The starting design is a nanobody modelled against a DUF995 domain-containing protein from Rhodobacterales, where it sits on a surface of strands and adjoining loops.

Target sequence: MRTLAVVTLCLCTGMARAEAPLSAEAFDALTLGRTMTWAEFGQVYGVEQYLPDRRVRWTVLGDDCKTGHWYAEGPAICFLYDDRLDPVCWEITQSGTGLLARHTASPPDAAPVVIVETSEPMACFGPEVGA

Starting nanobody: EVQLVESGGGLVQPGGSLTLSCAASGFTFSRYTMAWYRQAPGKKRELVAGILFFGNTYYMDSVKGRFTISRDNAKNSVYLQMNSLRAEDTAVYYCAAHLFSPRERESYWGQGTLVTVSS

All structures and outcomes described here are computed predictions, and none comes from experiment. Residues are numbered sequentially along each chain, without an antibody numbering scheme.

The binder's Thr33 (CDR1), Leu47 (framework), Leu52 and Tyr58 (both CDR2) gather around target Phe41. In CDR3, the backbone of Phe100 hydrogen-bonds to target Tyr45, while Pro102 rests against target Trp38, Glu48, Trp58 and Phe79. The binder's Arg103 and Arg105 reach target Asp83 and His103, respectively. Each variant is built from, and compared with, the best design so far, called the incumbent.

## Variant 1: Ser101 to Arg

Ser101 in CDR3 lies against target Trp58. Replacing it with Arg is predicted to be harmful, and the starting design remains the incumbent. The variant cannot be placed reliably on the target, perhaps because a long, charged side chain does not fit the space serine occupies.

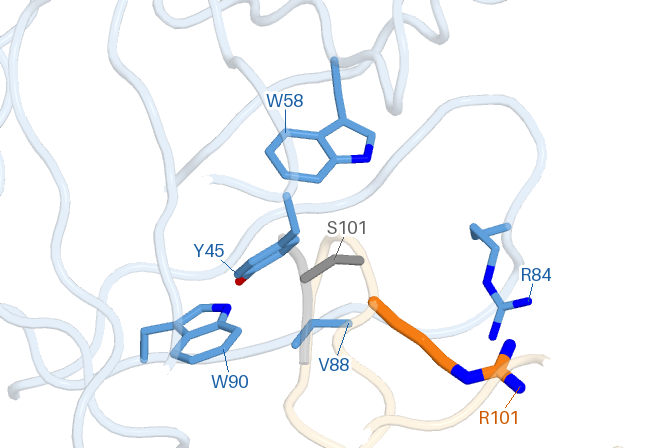
Ser101 (gray) to Arg (orange), overlaid on the earlier design's pose, with target residues including Trp58 and Trp90 in blue. Only one of the repeated predictions is pictured each time, with dashes for its possible hydrogen bonds; the text goes by what most predictions agree on, which may be fewer bonds.

## Variant 2: Ser107 to Phe

Ser107 in CDR3 makes no lasting contact with the target. With Phe here, the modelled interface improves, and the variant becomes the incumbent. The ring meets target Pro107 and binder Pro102 gains contact with target Tyr81, although binder Arg105 loses its hydrogen bond to target His103. Aromatic rings pack well against proline, which may explain the gain.

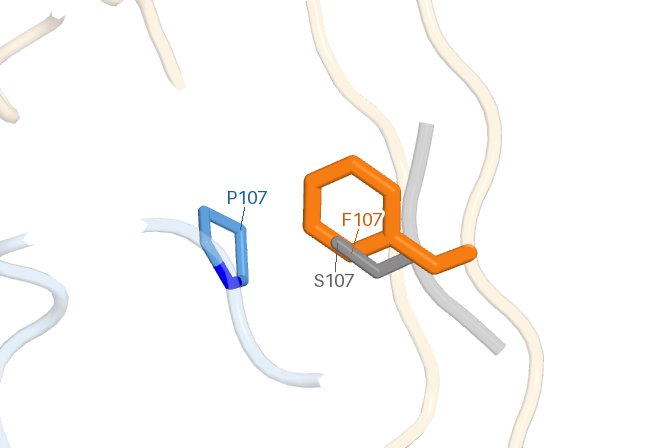
Binder Ser107 to Phe, beside target Pro107.

## Variant 3: Arg103 to Trp

The binder's Arg103 forms a salt bridge with target Asp83 and lies against target Trp58, Tyr81, Arg84 and the similarly charged Lys66. Trp is predicted to weaken binding and is not kept. No dependable bound arrangement emerges. The indole cannot form the salt bridge and may be too bulky for this site.

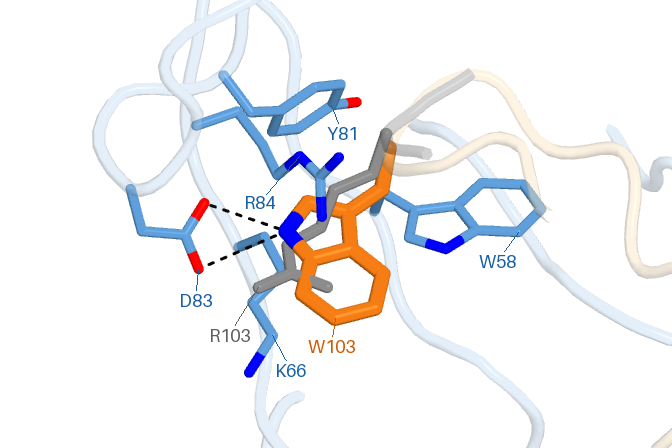
Arg103 to Trp, among target Trp58, Lys66, Tyr81, Asp83 and Arg84.

## Variant 4: Phe100 to Tyr

In the incumbent, Phe100 touches target Trp90 and bonds through its backbone to target Tyr45. Predicted binding is essentially unchanged with Tyr, so Phe stays. Tyr preserves both contacts and adds target Val113, while binder Arg105 regains its hydrogen bond to target His103. The hydroxyl appears tolerated, but of little use.

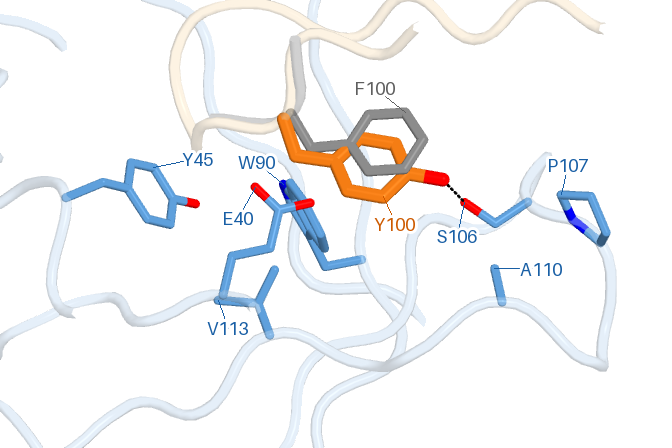
Phe100 to Tyr, with target residues including Tyr45, Trp90 and Val113.

## Variant 5: Phe100 to Leu and Arg103 to Tyr

These CDR3 substitutions replace the ring touching target Trp90 and the charge paired with target Asp83. The variant is predicted to bind better, and both carry forward.

Leu100 keeps the backbone bond and touches target His103. Tyr103 retains arginine's neighbours and hydrogen-bonds to target Asp83. Binder Phe54 and Pro102 lose contact with target Gln43 and Tyr81, respectively. Tyrosine plausibly relieves repulsion from target Lys66 with less bulk than tryptophan, but neither substitution can be credited alone.

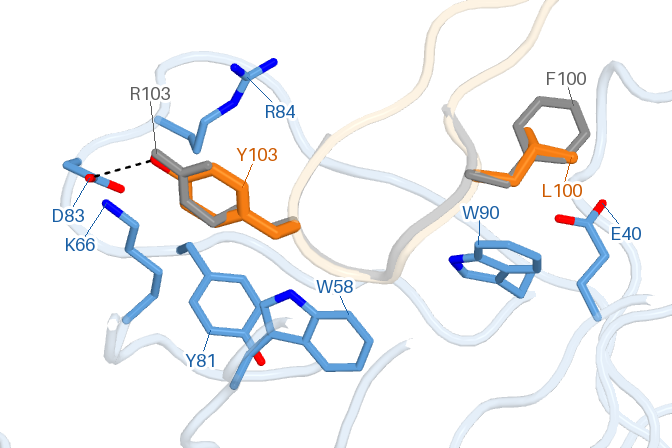
Phe100 to Leu and Arg103 to Tyr, with target residues including Lys66, Asp83 and Trp90.

## Variant 6: Ile51 to Phe and Thr57 to Leu

In CDR2, Ile51 only grazes target Phe41, and Thr57 has no consistent target partner. Substituting Phe and Leu reduces predicted binding, so the incumbent stands. Neither new residue engages the target steadily. The contacts offer little explanation, though the larger side chains might disturb the nanobody's own packing.

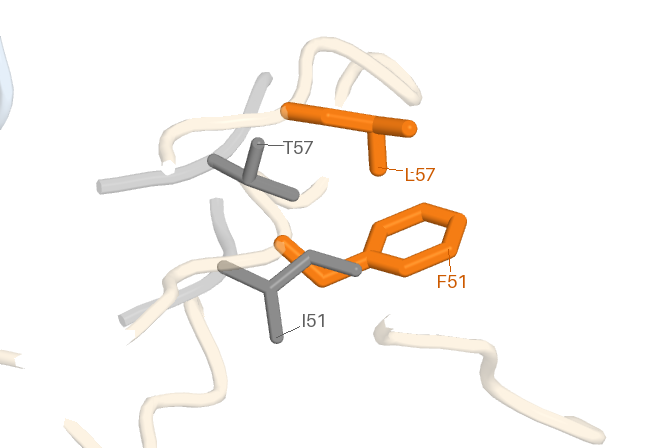
Ile51 to Phe and Thr57 to Leu, with no target residue near enough to draw.

## Variant 7: Thr33 to His and Ile51 to Leu

Thr33 in CDR1 hydrogen-bonds to target Glu40 and rests on target Phe41, which binder Ile51 just brushes. With His and Leu, the modelled interface deteriorates, and neither is retained. His33 only skims target Glu40 and Tyr45, and Leu51 has no stable target contact. Losing threonine's interactions is a likely cause, although position 51 may contribute.

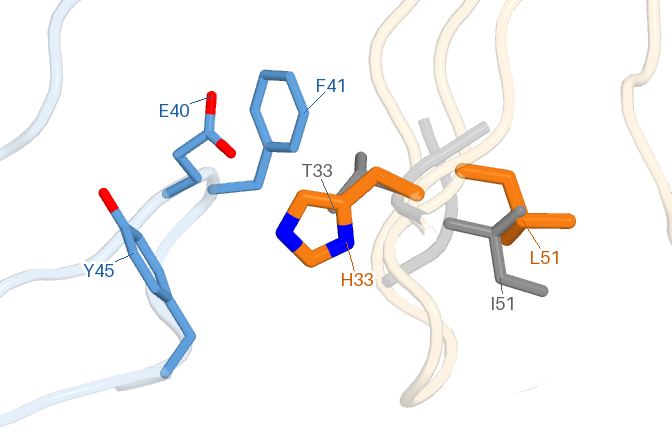
Thr33 to His and Ile51 to Leu, with target Glu40, Phe41 and Tyr45.

## Variant 8: Tyr103 to Pro

Tyr103 hydrogen-bonds to target Asp83 and nestles among target Trp58, Lys66, Tyr81 and Arg84. Pro is predicted to be very harmful, so Tyr remains. The variant's position on the target is uncertain. Proline lacks tyrosine's reach and hydroxyl, and its constrained backbone may also distort CDR3.

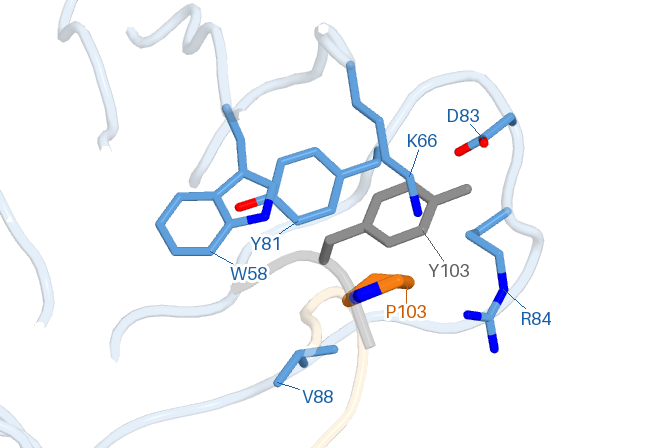
Tyr103 to Pro, with target residues including Trp58, Tyr81 and Asp83.

## Variant 9: Asn56 to Ala

Asn56 in CDR2 leans against target Gln43. Ala is predicted to strengthen binding and joins the incumbent. It touches the same target residue, so the contacts leave the gain unexplained. Possibly a methyl group fits here without the cost of stripping water from an amide.

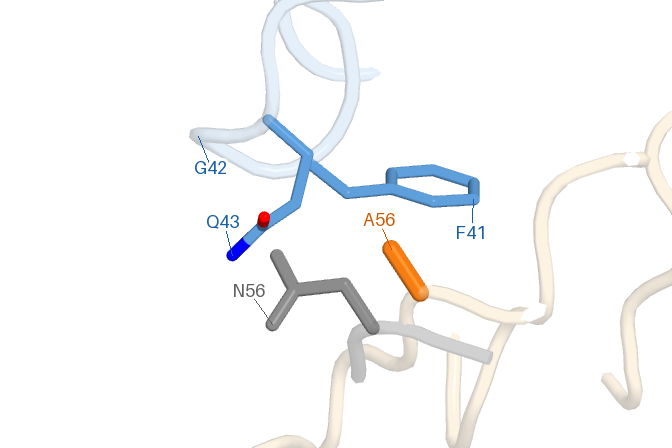
Asn56 to Ala, near target Phe41, Gly42 and Gln43.

## Variant 10: Leu99 to Ile

Leu99 in CDR3 has no persistent contact with the target. Exchanging it for Ile is predicted to be helpful, and the substitution is kept. Ile99 has no steady target partner either. The effect may be indirect, with branching closer to the backbone helping to shape the loop.

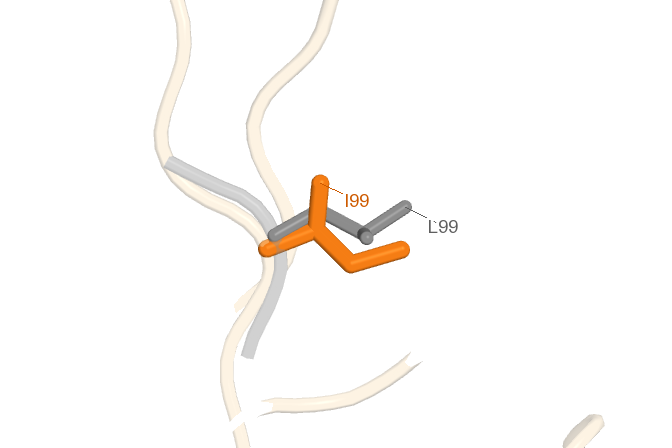
Leu99 to Ile, with no target residue within drawing range.

## Variant 11: Leu100 to Asn and Arg105 to Leu

In the incumbent's CDR3, Leu100 touches target Trp90 and His103, while Arg105 touches target Val88 and hydrogen-bonds to target His103. The variant with Asn and Leu is predicted to bind worse and is set aside.

Asn100 keeps the backbone bond and adds hydrogen bonds to target Glu40 and His103. Leu105 keeps arginine's packing partners without its hydrogen bond, and binder His98 gains contact with target Phe41. The new bonds may not repay the cost of burying a polar amide, but the two substitutions' effects cannot be separated.

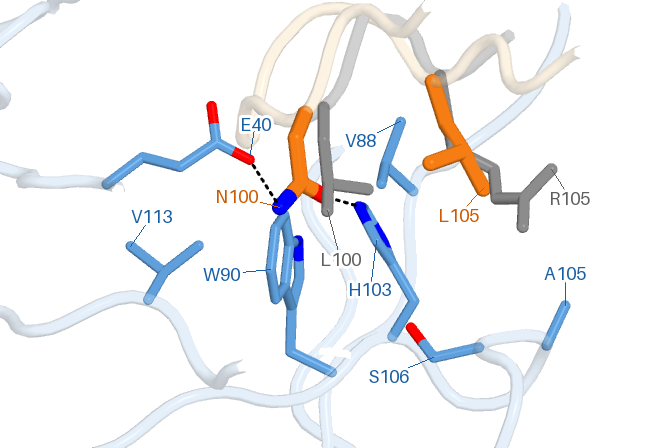
Leu100 to Asn and Arg105 to Leu, with target residues including Glu40, Val88, Trp90 and His103.

## Variant 12: Leu100 to Tyr and Pro102 to Phe

Leu100 sits by target Trp90 and His103, and Pro102 fits against target Trp38, Glu48, Trp58 and Phe79. With Tyr and Phe, predicted binding is greatly reduced, and the incumbent stays. The model finds no convincing placement. Because Tyr100 is harmless in variant 4, suspicion falls on Phe102, which may crowd the site and alter the turn, though it is not tested alone.

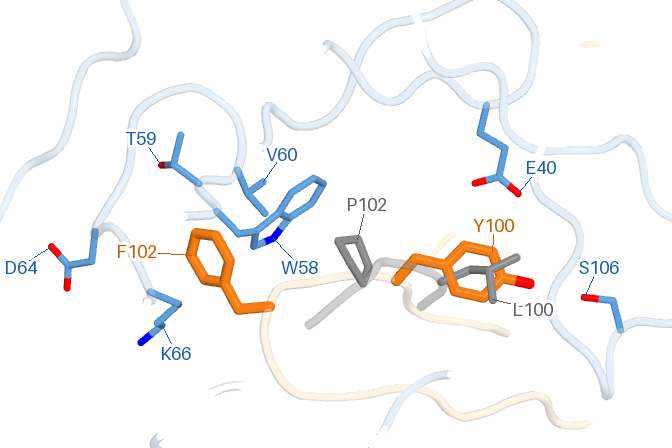
Leu100 to Tyr and Pro102 to Phe, overlaid on the earlier design's pose, with target residues including Glu40, Trp58 and Val60.

## Variant 13: Leu52 to Tyr and Ala56 to Leu

In CDR2, Leu52 contacts target Glu40, Phe41 and Gln43, and Ala56 shares the last of these. When they become Tyr and Leu, the modelled interface deteriorates sharply, and both substitutions are dropped.

Tyr52 retains only target Glu40, while Leu56 still meets target Gln43. Binder Thr33, His98 and Tyr103 also lose interactions, although binder Glu106 gains a salt bridge to target Arg84. Such scattered changes suggest that the added bulk shifts the whole nanobody.

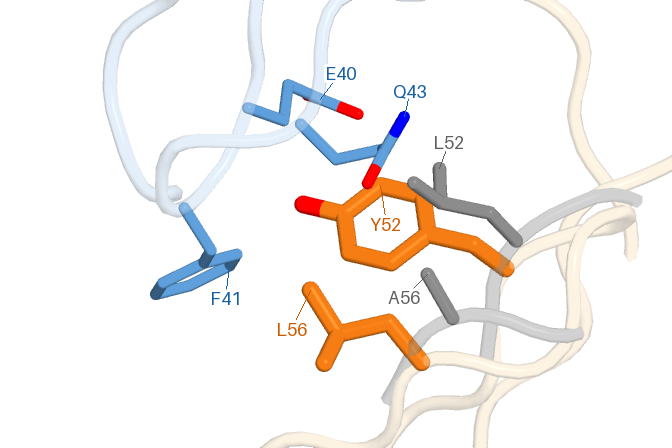
Leu52 to Tyr and Ala56 to Leu, near target Glu40, Phe41 and Gln43.

## Variant 14: Phe54 to Leu

Phe54 in CDR2 lies across target Gln43, Tyr45 and Leu61. Leu improves predicted binding and is carried forward. It keeps the same partners, while binder Phe53 reaches target Tyr45 and binder Ala56 gains a backbone hydrogen bond to target Gln43. Binder Leu47 and Leu52 lose target Phe41, and binder His98 loses target Glu40. The smaller side chain may let CDR2 settle more favorably against the strand.

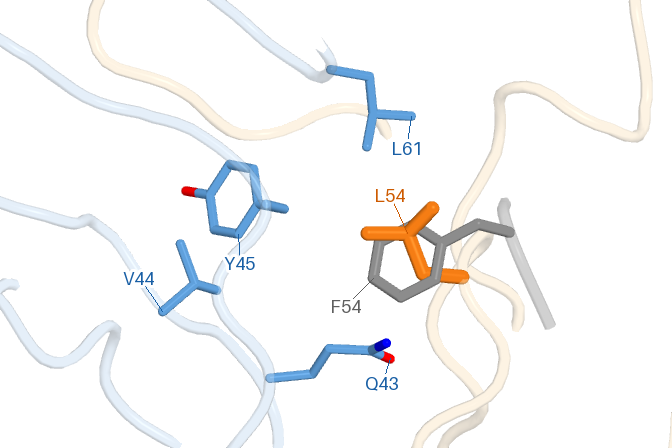
Phe54 to Leu, beside target Gln43, Val44, Tyr45 and Leu61.

## Variant 15: Tyr58 to His and Arg105 to Ala

Tyr58 in CDR2 rests on target Phe41, and Arg105 in CDR3 touches and hydrogen-bonds to target His103. His and Ala together are predicted to strengthen binding, giving a new incumbent.

His58 keeps target Phe41, and Ala105 contacts target Val88 and His103. Binder Phe107 now also meets target His103, while binder Leu54 loses target Leu61. Removing the long arginine may allow closer packing, but His58 could also be responsible.

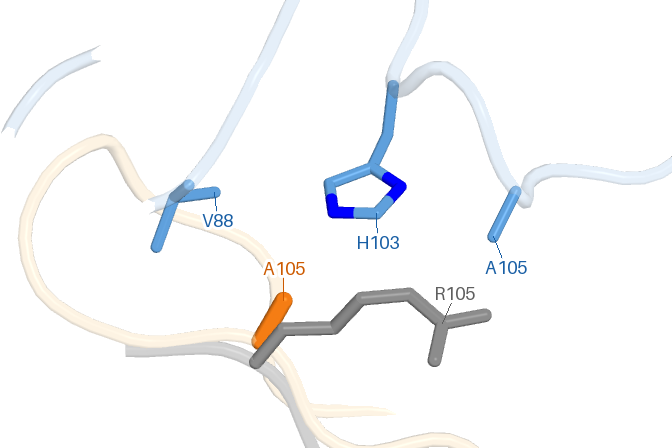
Binder Arg105 to Ala, near target Val88, His103 and Ala105.

## The resulting design and the target's preferences

Variant 15 is the best of the series and is predicted to bind far better than the start, with a confidently modelled interface. It carries the substituted residues Leu54, Ala56, His58, Ile99, Leu100, Tyr103, Ala105 and Phe107.

Final sequence: EVQLVESGGGLVQPGGSLTLSCAASGFTFSRYTMAWYRQAPGKKRELVAGILFLGATHYMDSVKGRFTISRDNAKNSVYLQMNSLRAEDTAVYYCAAHILSPYEAEFYWGQGTLVTVSS

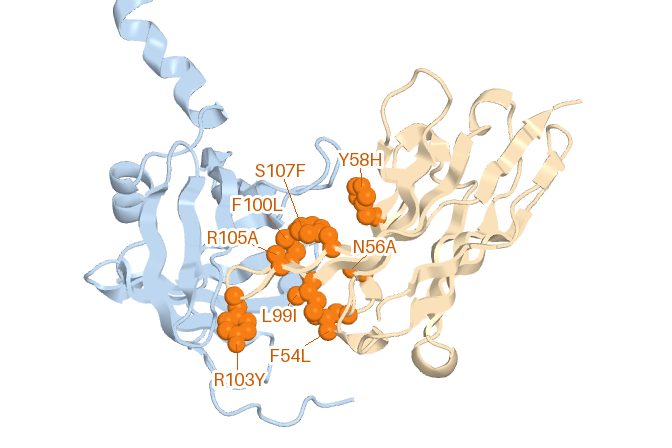
The final complex, with the target pale blue, the binder pale orange and side chains that differ from the start as orange spheres.

In CDR3, the predictions favor compact Ser101 and Pro102 against target Trp58, followed by Tyr103, whose neutral ring packs while its hydroxyl can bond to target Asp83. Position 100 supplies a backbone bond to target Tyr45 and accommodates Leu, Phe or Tyr near target Trp90. A small Ala105 and an aromatic Phe107 suit the surface around target His103, and Ile is preferred to Leu at position 99.

Along the target's Glu40 to Tyr45 stretch, the predictions favor modest side chains (Thr33, Leu52, Leu54 and Ala56), supported by the rings of Phe53, His58 and His98.

They disfavor Arg at binder position 101 and Trp or Pro at 103. Paired substitutions also argue, less decisively, against Asn at 100 and against added bulk at 33, 51, 52, 56, 57 and 102. On this surface, a close fit appears to matter more to predicted binding than extra hydrogen bonds or salt bridges.